Target, the translation initiation factor IF-2 N-terminal domain-containing protein of Francisella tularensis: AKKGNLKAPKVKKQEFPKPVENTVRTVEIHEGLTVSELAQKMAVKGAEIVQVLFNMGVMATINPSLDQDTAILIVEEMGHKYTLH

Starting minibinder, 68 residues: SPEEEARQRRELRRWLRSIARTARRKGYSAAVVRSTFATFAYFAKKDGYNRAIVDRVVGEEFREFLAQ

Modelled complex:
């Protein structure tokens, strides 16, 4: 598989909002995304993501990888948009 | 500072109580809750919360979970 086609999710237009305070972020999701990376991208605490995961019925471990579907759900639950890579 | 420590306790307590409420509602075992609280503590320390405060609050909330 070619690396350059991981963006196949339909992004018909680049809708990157201008930087403003307290804005919705667009989070780039790739395979192997970790809880820590996701927390950084959304400017939240990793501990909060553990709580969100548990409330969704997902057991977070210290081994940090998230499958892509789970990462999408977290991003949406916390009020952001995403792109797939 | 005492203000920052109080804030950290409140934030940690809020999240742990949410976890505990879900665990009771779904009937998760004490072993599952203990494991989840340990994972939570790991990330809270990486997030920069005071380690002694994290350990104390996690312990208190787990004991509270067992008492109910």
């Amino acid at each position: 598989a070619k690396k350059g086609n991981l963006k196949a999710p339909k992004v018909k237009k680049q809708e990157f909002p201008k930087p403003v305070e307290n804005t919705v972020r667009t989070v780039e999701i790739h395979e192997g995304l970790t809880v820590s990376e996701l927390a950084q991208k959304m400017a939240v605490k990793g501990a909060e993501i553990v709580q969100v995961l548990f409330n969704m019925g997902v057991m977070a471990t210290i081994n940090p990888s998230l499958d892509q579907d789970t990462a999408i759900l977290i991003v949406e639950e916390m009020g952001h948009k995403y792109t797939l890579h | 500072s005492p203000e920052e420590e109080a804030r950290q306790r409140r934030e940690l307590r809020r999240w742990l109580r949410s976890i505990a409420r879900t665990a009771r509602r779904k009937g998760y075992s004490a072993a599952v809750v203990r494991s989840t609280f340990a994972t939570f503590a790991y990330f809270a320390k990486k997030d920069g919360y005071n380690r002694a405060i994290v350990d104390r609050v996690v312990g208190e909330e787990f004991r509270e979970f067992l008492a109910q």

The site comprised a target helix running from G46 to N55, the following loop through P64, and nearby V35 and K45. Binder helix 1 lay against target Q51, F54 and N55, while helix 2 reached the loop and the start of the target helix. All structures and outcomes here came from computational prediction, and no binding was measured. Each design made changes to the parent sequence, meaning the best binder up to that point.

## Design 1: F43Y

Binder F43, on helix 2, rested against target V35, G46, A47 and V50. When F43Y was introduced, predicted binding improved, and the change was carried forward. Tyrosine gave up target A47 but hydrogen-bonded to the backbone of target N63, so its hydroxyl probably added a useful anchor in this setting.

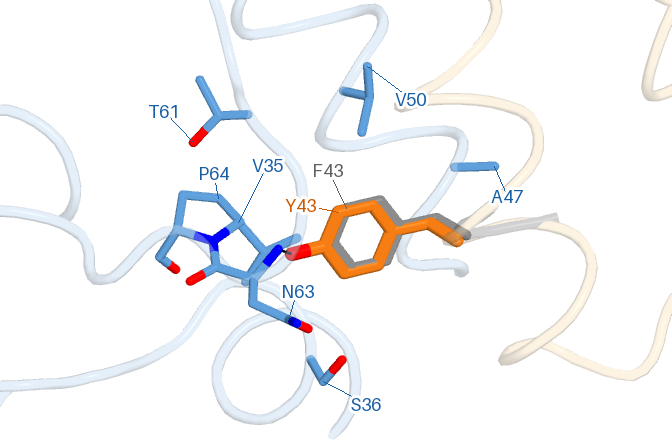
F43Y, with the old side chain in gray, the new in orange, and target residues including V35, V50 and N63 in blue. These views use one predicted model apiece and draw its polar contacts as dashes; the text follows the consensus of the predictions, so the two can differ.

## Design 2: F40Y+D47E+Y49W

On helix 2, F40 touched target A47, and D47 hydrogen-bonded to the backbone of target G46 and A47. Both D47 and binder loop residue Y49 met target K45. For this variant, predicted affinity declined sharply. No reliable bound arrangement emerged. Three larger side chains may have crowded the start of the target helix.

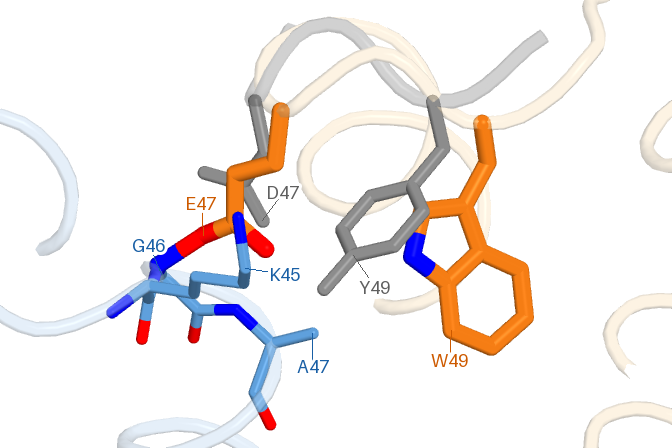
D47E and Y49W beside target K45, G46 and A47.

## Design 3: T39Q+Y49H

T39, on helix 2, contacted target V50, A60 and T61 and hydrogen-bonded to the A60 backbone, while binder Y49 leaned on target K45. Together the changes greatly weakened modelled binding, leaving the binder's placement uncertain. Glutamine may have been too long for position 39, though its effect was not isolated.

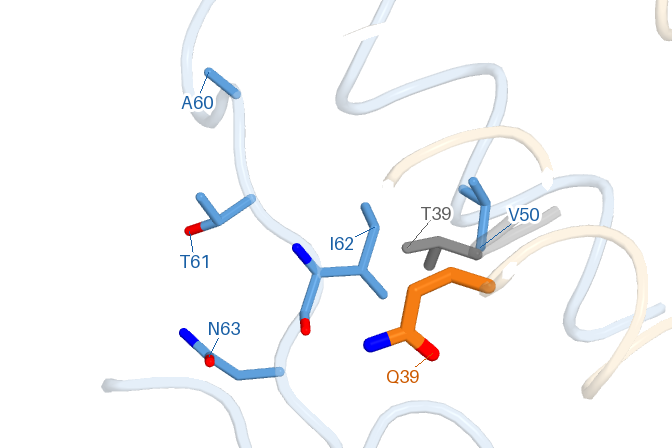
T39Q with target V50, A60, T61 and I62.

## Design 4: Y28F+V32L+T39V+A44E

Binder loop residue Y28 touched target F54 and M59. Along helix 2, V32 met target M59, T39 bonded to target A60, and A44 grazed target A47. The predicted affinity trailed that of the parent sequence.

Binder F28 and L32 reached target G57, V39 traded its hydrogen bond for contact with target I62, and E44 pressed on target A47. Binder K26 and S35 gained hydrogen bonds, but S18 lost target Q51 and N55, and W15 lost target K45. These helix 1 losses may have outweighed the gains.

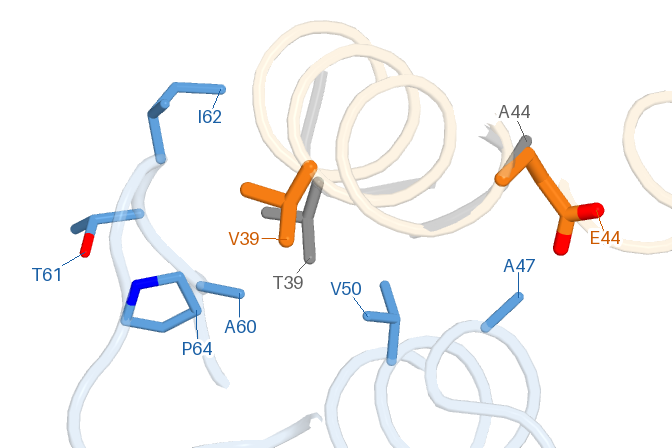
T39V and A44E near target A47, V50 and I62, with the old binder laid onto the new pose.

## Design 5: W15H+Y43H

W15, on helix 1, spread across target K45, A47, E48 and Q51, while binder Y43 covered target V35, G46 and V50. With both replaced, the binder was predicted to hold far more loosely, and it could not be placed with confidence. The smaller, more polar histidines probably covered these surfaces poorly.

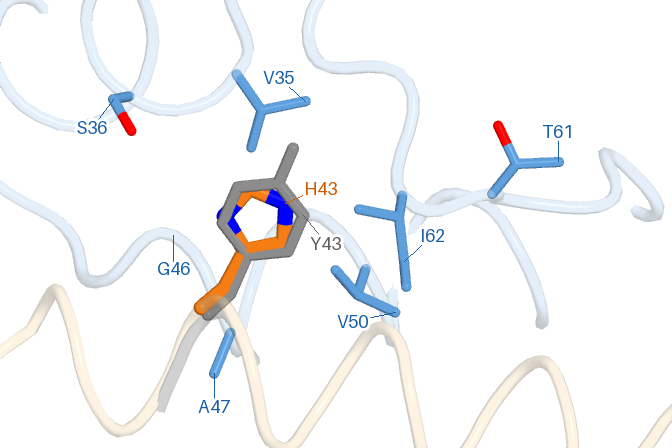
Y43H among target V35, G46, A47 and V50.

## Design 6: T36V+Y43F

On helix 2, T36 touched target F54, and Y43 bonded to the target N63 backbone. When both changes entered the parent sequence, predicted binding weakened. Each removed a hydroxyl, and Y43F undid the earlier gain, a plausible cause that could not be checked without a dependable structure.

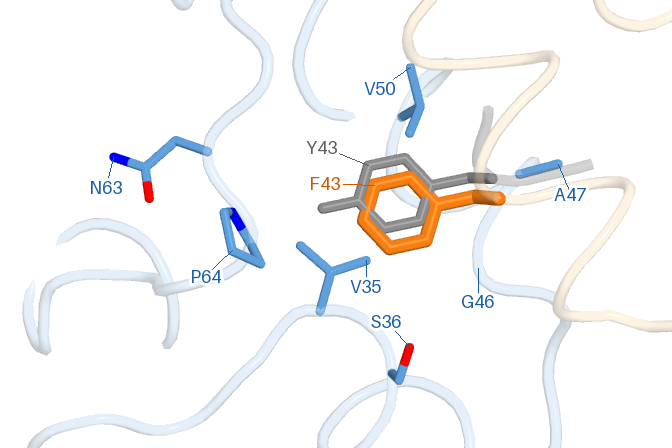
Y43F near target V35, V50, N63 and P64.

## Design 7: R9E+V32I+S35A+Y43F

Binder R9 (helix 1) and S35 (helix 2) had no consistent partners, while V32 touched target M59 and Y43 bonded to target N63. For this variant, computed affinity declined, and the complex was poorly defined. Losing the tyrosine hydroxyl again may have contributed, but so may the other changes.

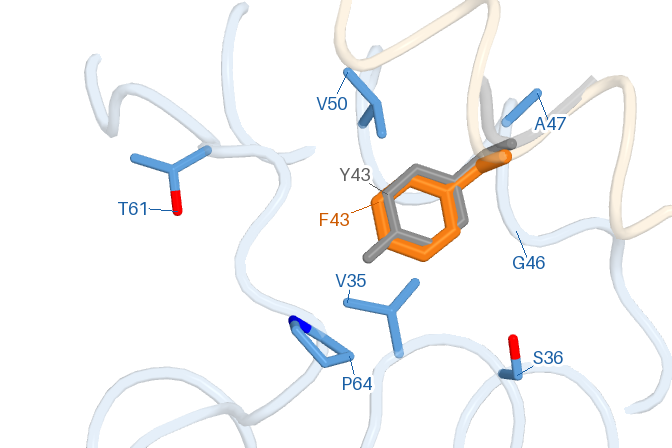
Y43F with target V35, G46, V50 and T61.

## Design 8: T39M

Binder T39 sat against target V50, A60 and T61, bonding to the A60 backbone. Methionine there weakened predicted binding. It reached target I62 but lost both the packing and the hydrogen bond at A60, suggesting that a long, flexible chain fitted less well than a compact, branched one.

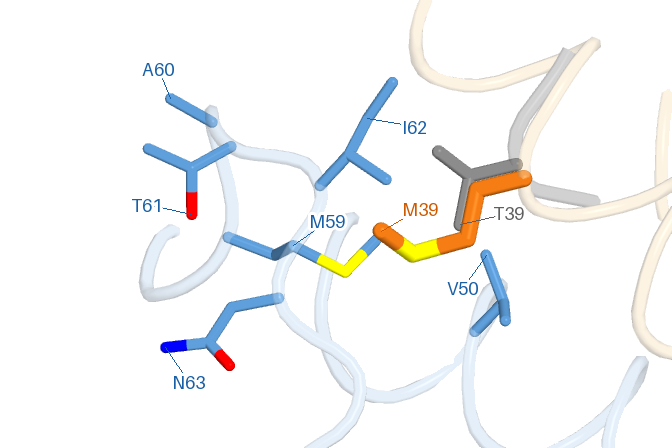
T39M beside target V50, A60, T61 and I62.

## Design 9: W15H+I19M+T39V+Y42H

On helix 1, W15 covered target K45, A47, E48 and Q51, and I19 touched target Q51 and F54. On helix 2, T39 bonded to target A60, and Y42 met target I62. The expected affinity fell below the parent sequence's.

Binder M19, V39 and H42 kept their packing partners, although valine could not make threonine's hydrogen bond. H15 bonded to target Q51 but lost K45 and A47, while binder S18 and T22 lost interactions with target N55. A loosened helix 1 was a likely contributor.

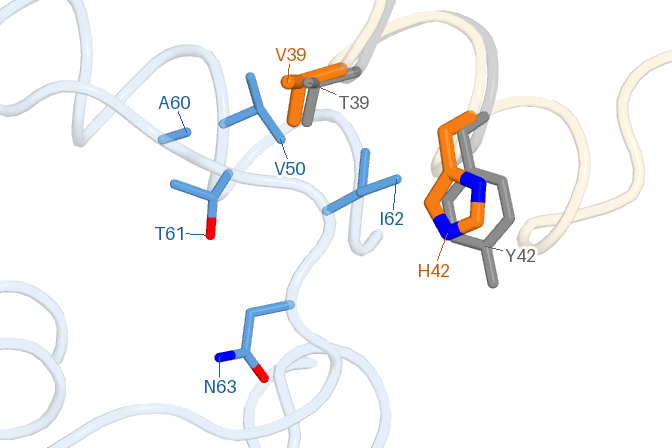
T39V and Y42H with target V50, A60, T61 and I62.

## Design 10: Y28I+Y42I+D47P

Binder Y28 lay on target F54 and M59, Y42 touched target I62, and D47 bonded to the backbone of target G46 and A47. This binder was predicted to attach far more loosely, with no trustworthy docking geometry. Two aromatic rings and a carboxylate were gone, and proline may also have distorted the end of helix 2.

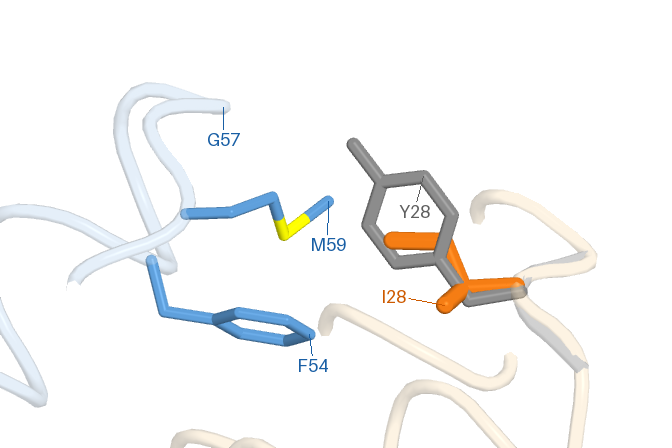
Y28I near target F54, G57 and M59, with the variant laid onto the earlier design's pose.

## Design 11: T36Q+T39V

Binder T36 touched only target F54, while T39 met target V50 and T61 and bonded to the A60 backbone. When this pair was introduced, predicted binding improved greatly, giving a new parent sequence.

Q36 kept target F54, added M59 and took over the bond to A60. V39 extended its packing to target I62, and binder F40 gained target V50. The pair seemed to divide the work, with glutamine satisfying the target's backbone and valine supplying a nonpolar surface. T39V had appeared in two weaker designs without Q36, which fitted this reading, but neither change was tested alone.

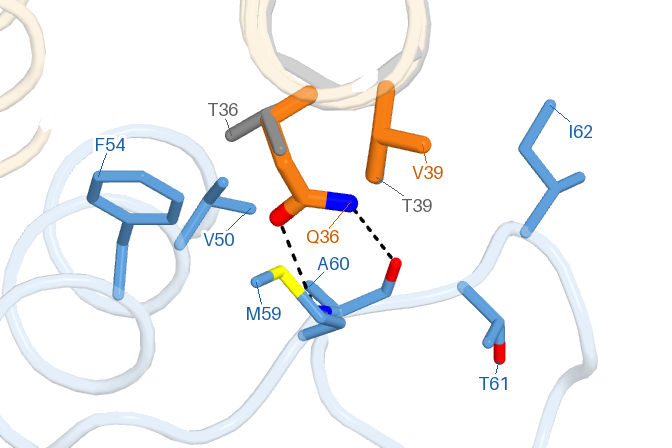
T36Q and T39V with target V50, F54, M59, A60 and I62.

## Design 12: W15H

Binder W15 still spanned target K45, A47, E48 and Q51. For the W15H variant, predicted affinity dropped steeply, and no convincing complex formed. This single change isolated the importance of tryptophan, whose broad ring probably covered the carbon portions of those side chains better than histidine could.

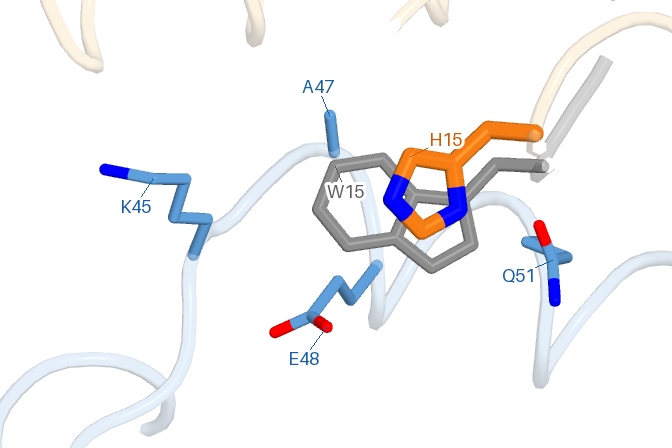
W15H against target K45, A47, E48 and Q51.

## Design 13: Y28G+F40Y

Binder Y28 contacted target F54 and M59, and F40 contacted target A47 and V50. Changing both severely weakened modelled binding and left the interface unresolved. Glycine removed a ring from a hydrophobic patch, and tyrosine may have pushed a hydroxyl against nonpolar residues. Either could have been responsible.

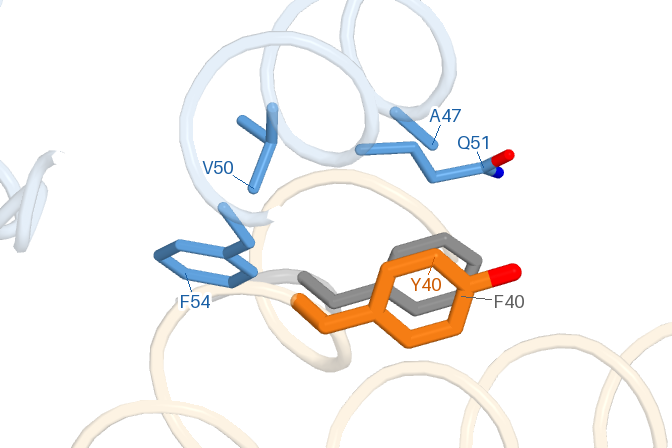
F40Y beside target A47, V50, Q51 and F54.

## Design 14: S18A+T22D+Y28L+Q36R

On helix 1, S18 hydrogen-bonded to target Q51 and N55, and T22 to N55. Binder Y28 and Q36 touched target F54 and M59, with Q36 also bonding to target A60. The computed affinity lagged far behind the parent sequence's, and the new contacts could not be assigned. Lost hydrogen bonds and charges placed beside target F54 were both plausible costs.

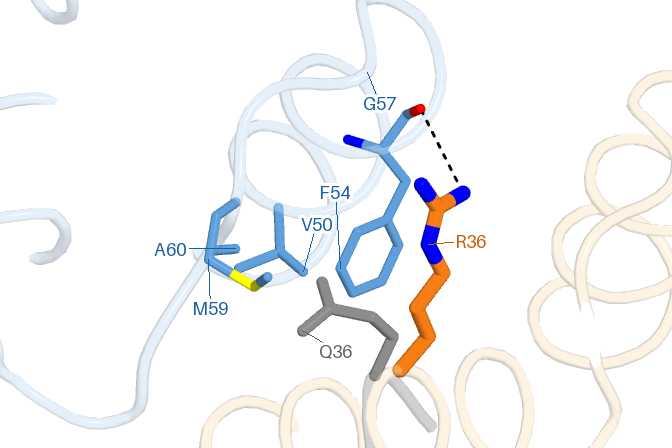
Q36R near target F54, M59 and A60.

## Design 15: I19M+V32I+Y42H+Y43F

Binder I19 touched target Q51 and F54, V32 met target M59, and Y42 met target I62. Y43 by now bonded to the backbone of target T61. This binder was predicted to hold more tightly, and it became the parent sequence.

M19, I32 and H42 kept the same partners. F43 lost the hydrogen bond but gained target I62 and P64, while binder F40 lost target V50. No single change could be credited, but the hydroxyl at position 43 was evidently dispensable in this background.

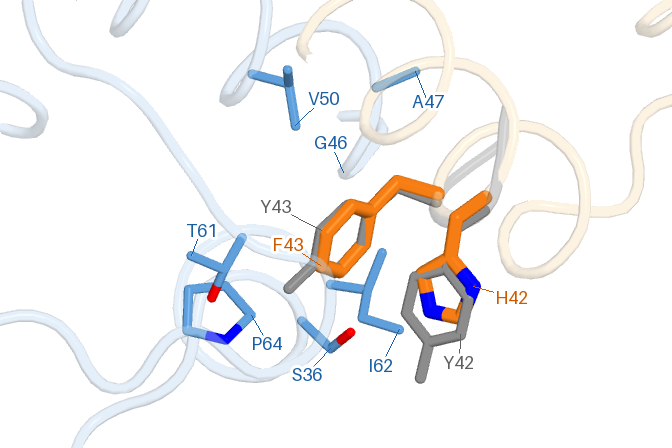
Y42H and Y43F with target V50, T61, I62 and P64.

## Design 16: D47E

Binder D47 touched target K45 and bonded to the backbone of target G46 and A47. When D47E was introduced, predicted binding weakened. Glutamate kept K45 but lost the backbone bonds. Elsewhere, binder T22 lost target F54, and F43 gained target A47. Backbone NH groups are exposed at the start of a helix, and aspartate probably had the reach to cap them where glutamate overshot.

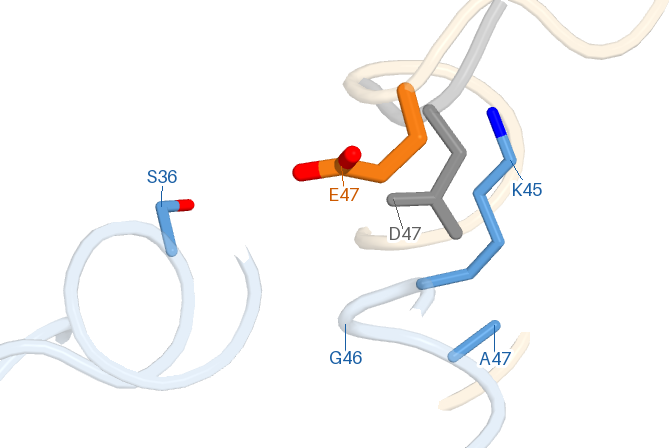
D47E beside target K45, G46 and A47.

## Design 17: E3A+K46L+N50D

Binder E3 (helix 1) and N50 (loop) made no lasting target contact, and K46 (helix 2) only brushed target S36. For this variant, predicted affinity improved, and the changes were kept. None of the new residues engaged the target consistently, so the contacts did not explain the gain.

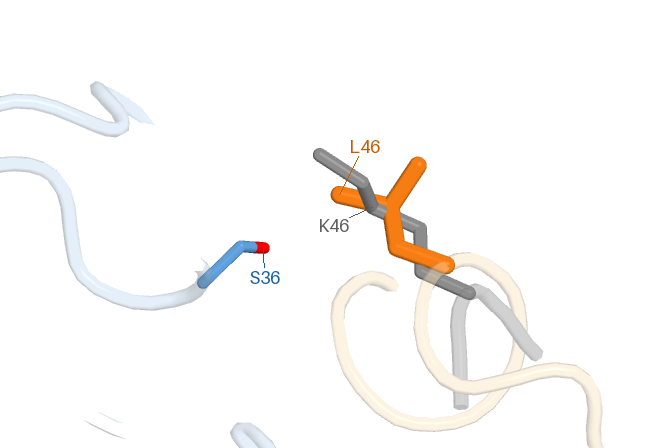
K46L near target S36.

## What the predictions favored

Design 17 was the best overall, with a confidently modelled interface and far better predicted binding than the start. It carried E3A+I19M+V32I+T36Q+T39V+Y42H+K46L+N50D.

Final sequence: SPAEEARQRRELRRWLRSMARTARRKGYSAAIVRSQFAVFAHFAKLDGYDRAIVDRVVGEEFREFLAQ

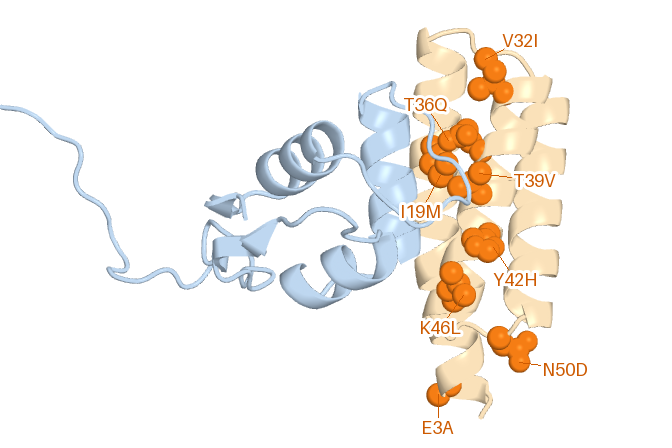
The final complex, with the target in pale blue, the binder in pale orange, and side chains that differ from the start as orange spheres.

The predictions favored hydrophobic coverage combined with hydrogen bonds to the target's exposed backbone. Single changes supported a broad tryptophan ring at binder position 15 and a short aspartate at 47, capping the target helix. The one large gain paired glutamine at 36, bonding to target A60, with compact valine at 39, against target V50 and the neighboring loop. Binder position 43 suited phenylalanine or tyrosine, depending on the surrounding sequence.

Around that core, binder M19, A23, Y28 and I32 covered the patch formed by target F54 and M59, while the small hydroxyl-bearing S18 and T22 bonded to target N55. Binder F40, H42 and Y49 met target A47, I62 and K45, respectively. Preferences at these positions were less certain, because none was changed alone.

The predictions disfavored histidine at binder position 15, a long side chain at 39 and glutamate at 47. More tentatively, they argued against removing the ring at 28, adding a hydroxyl at 40, or placing charges beside target F54.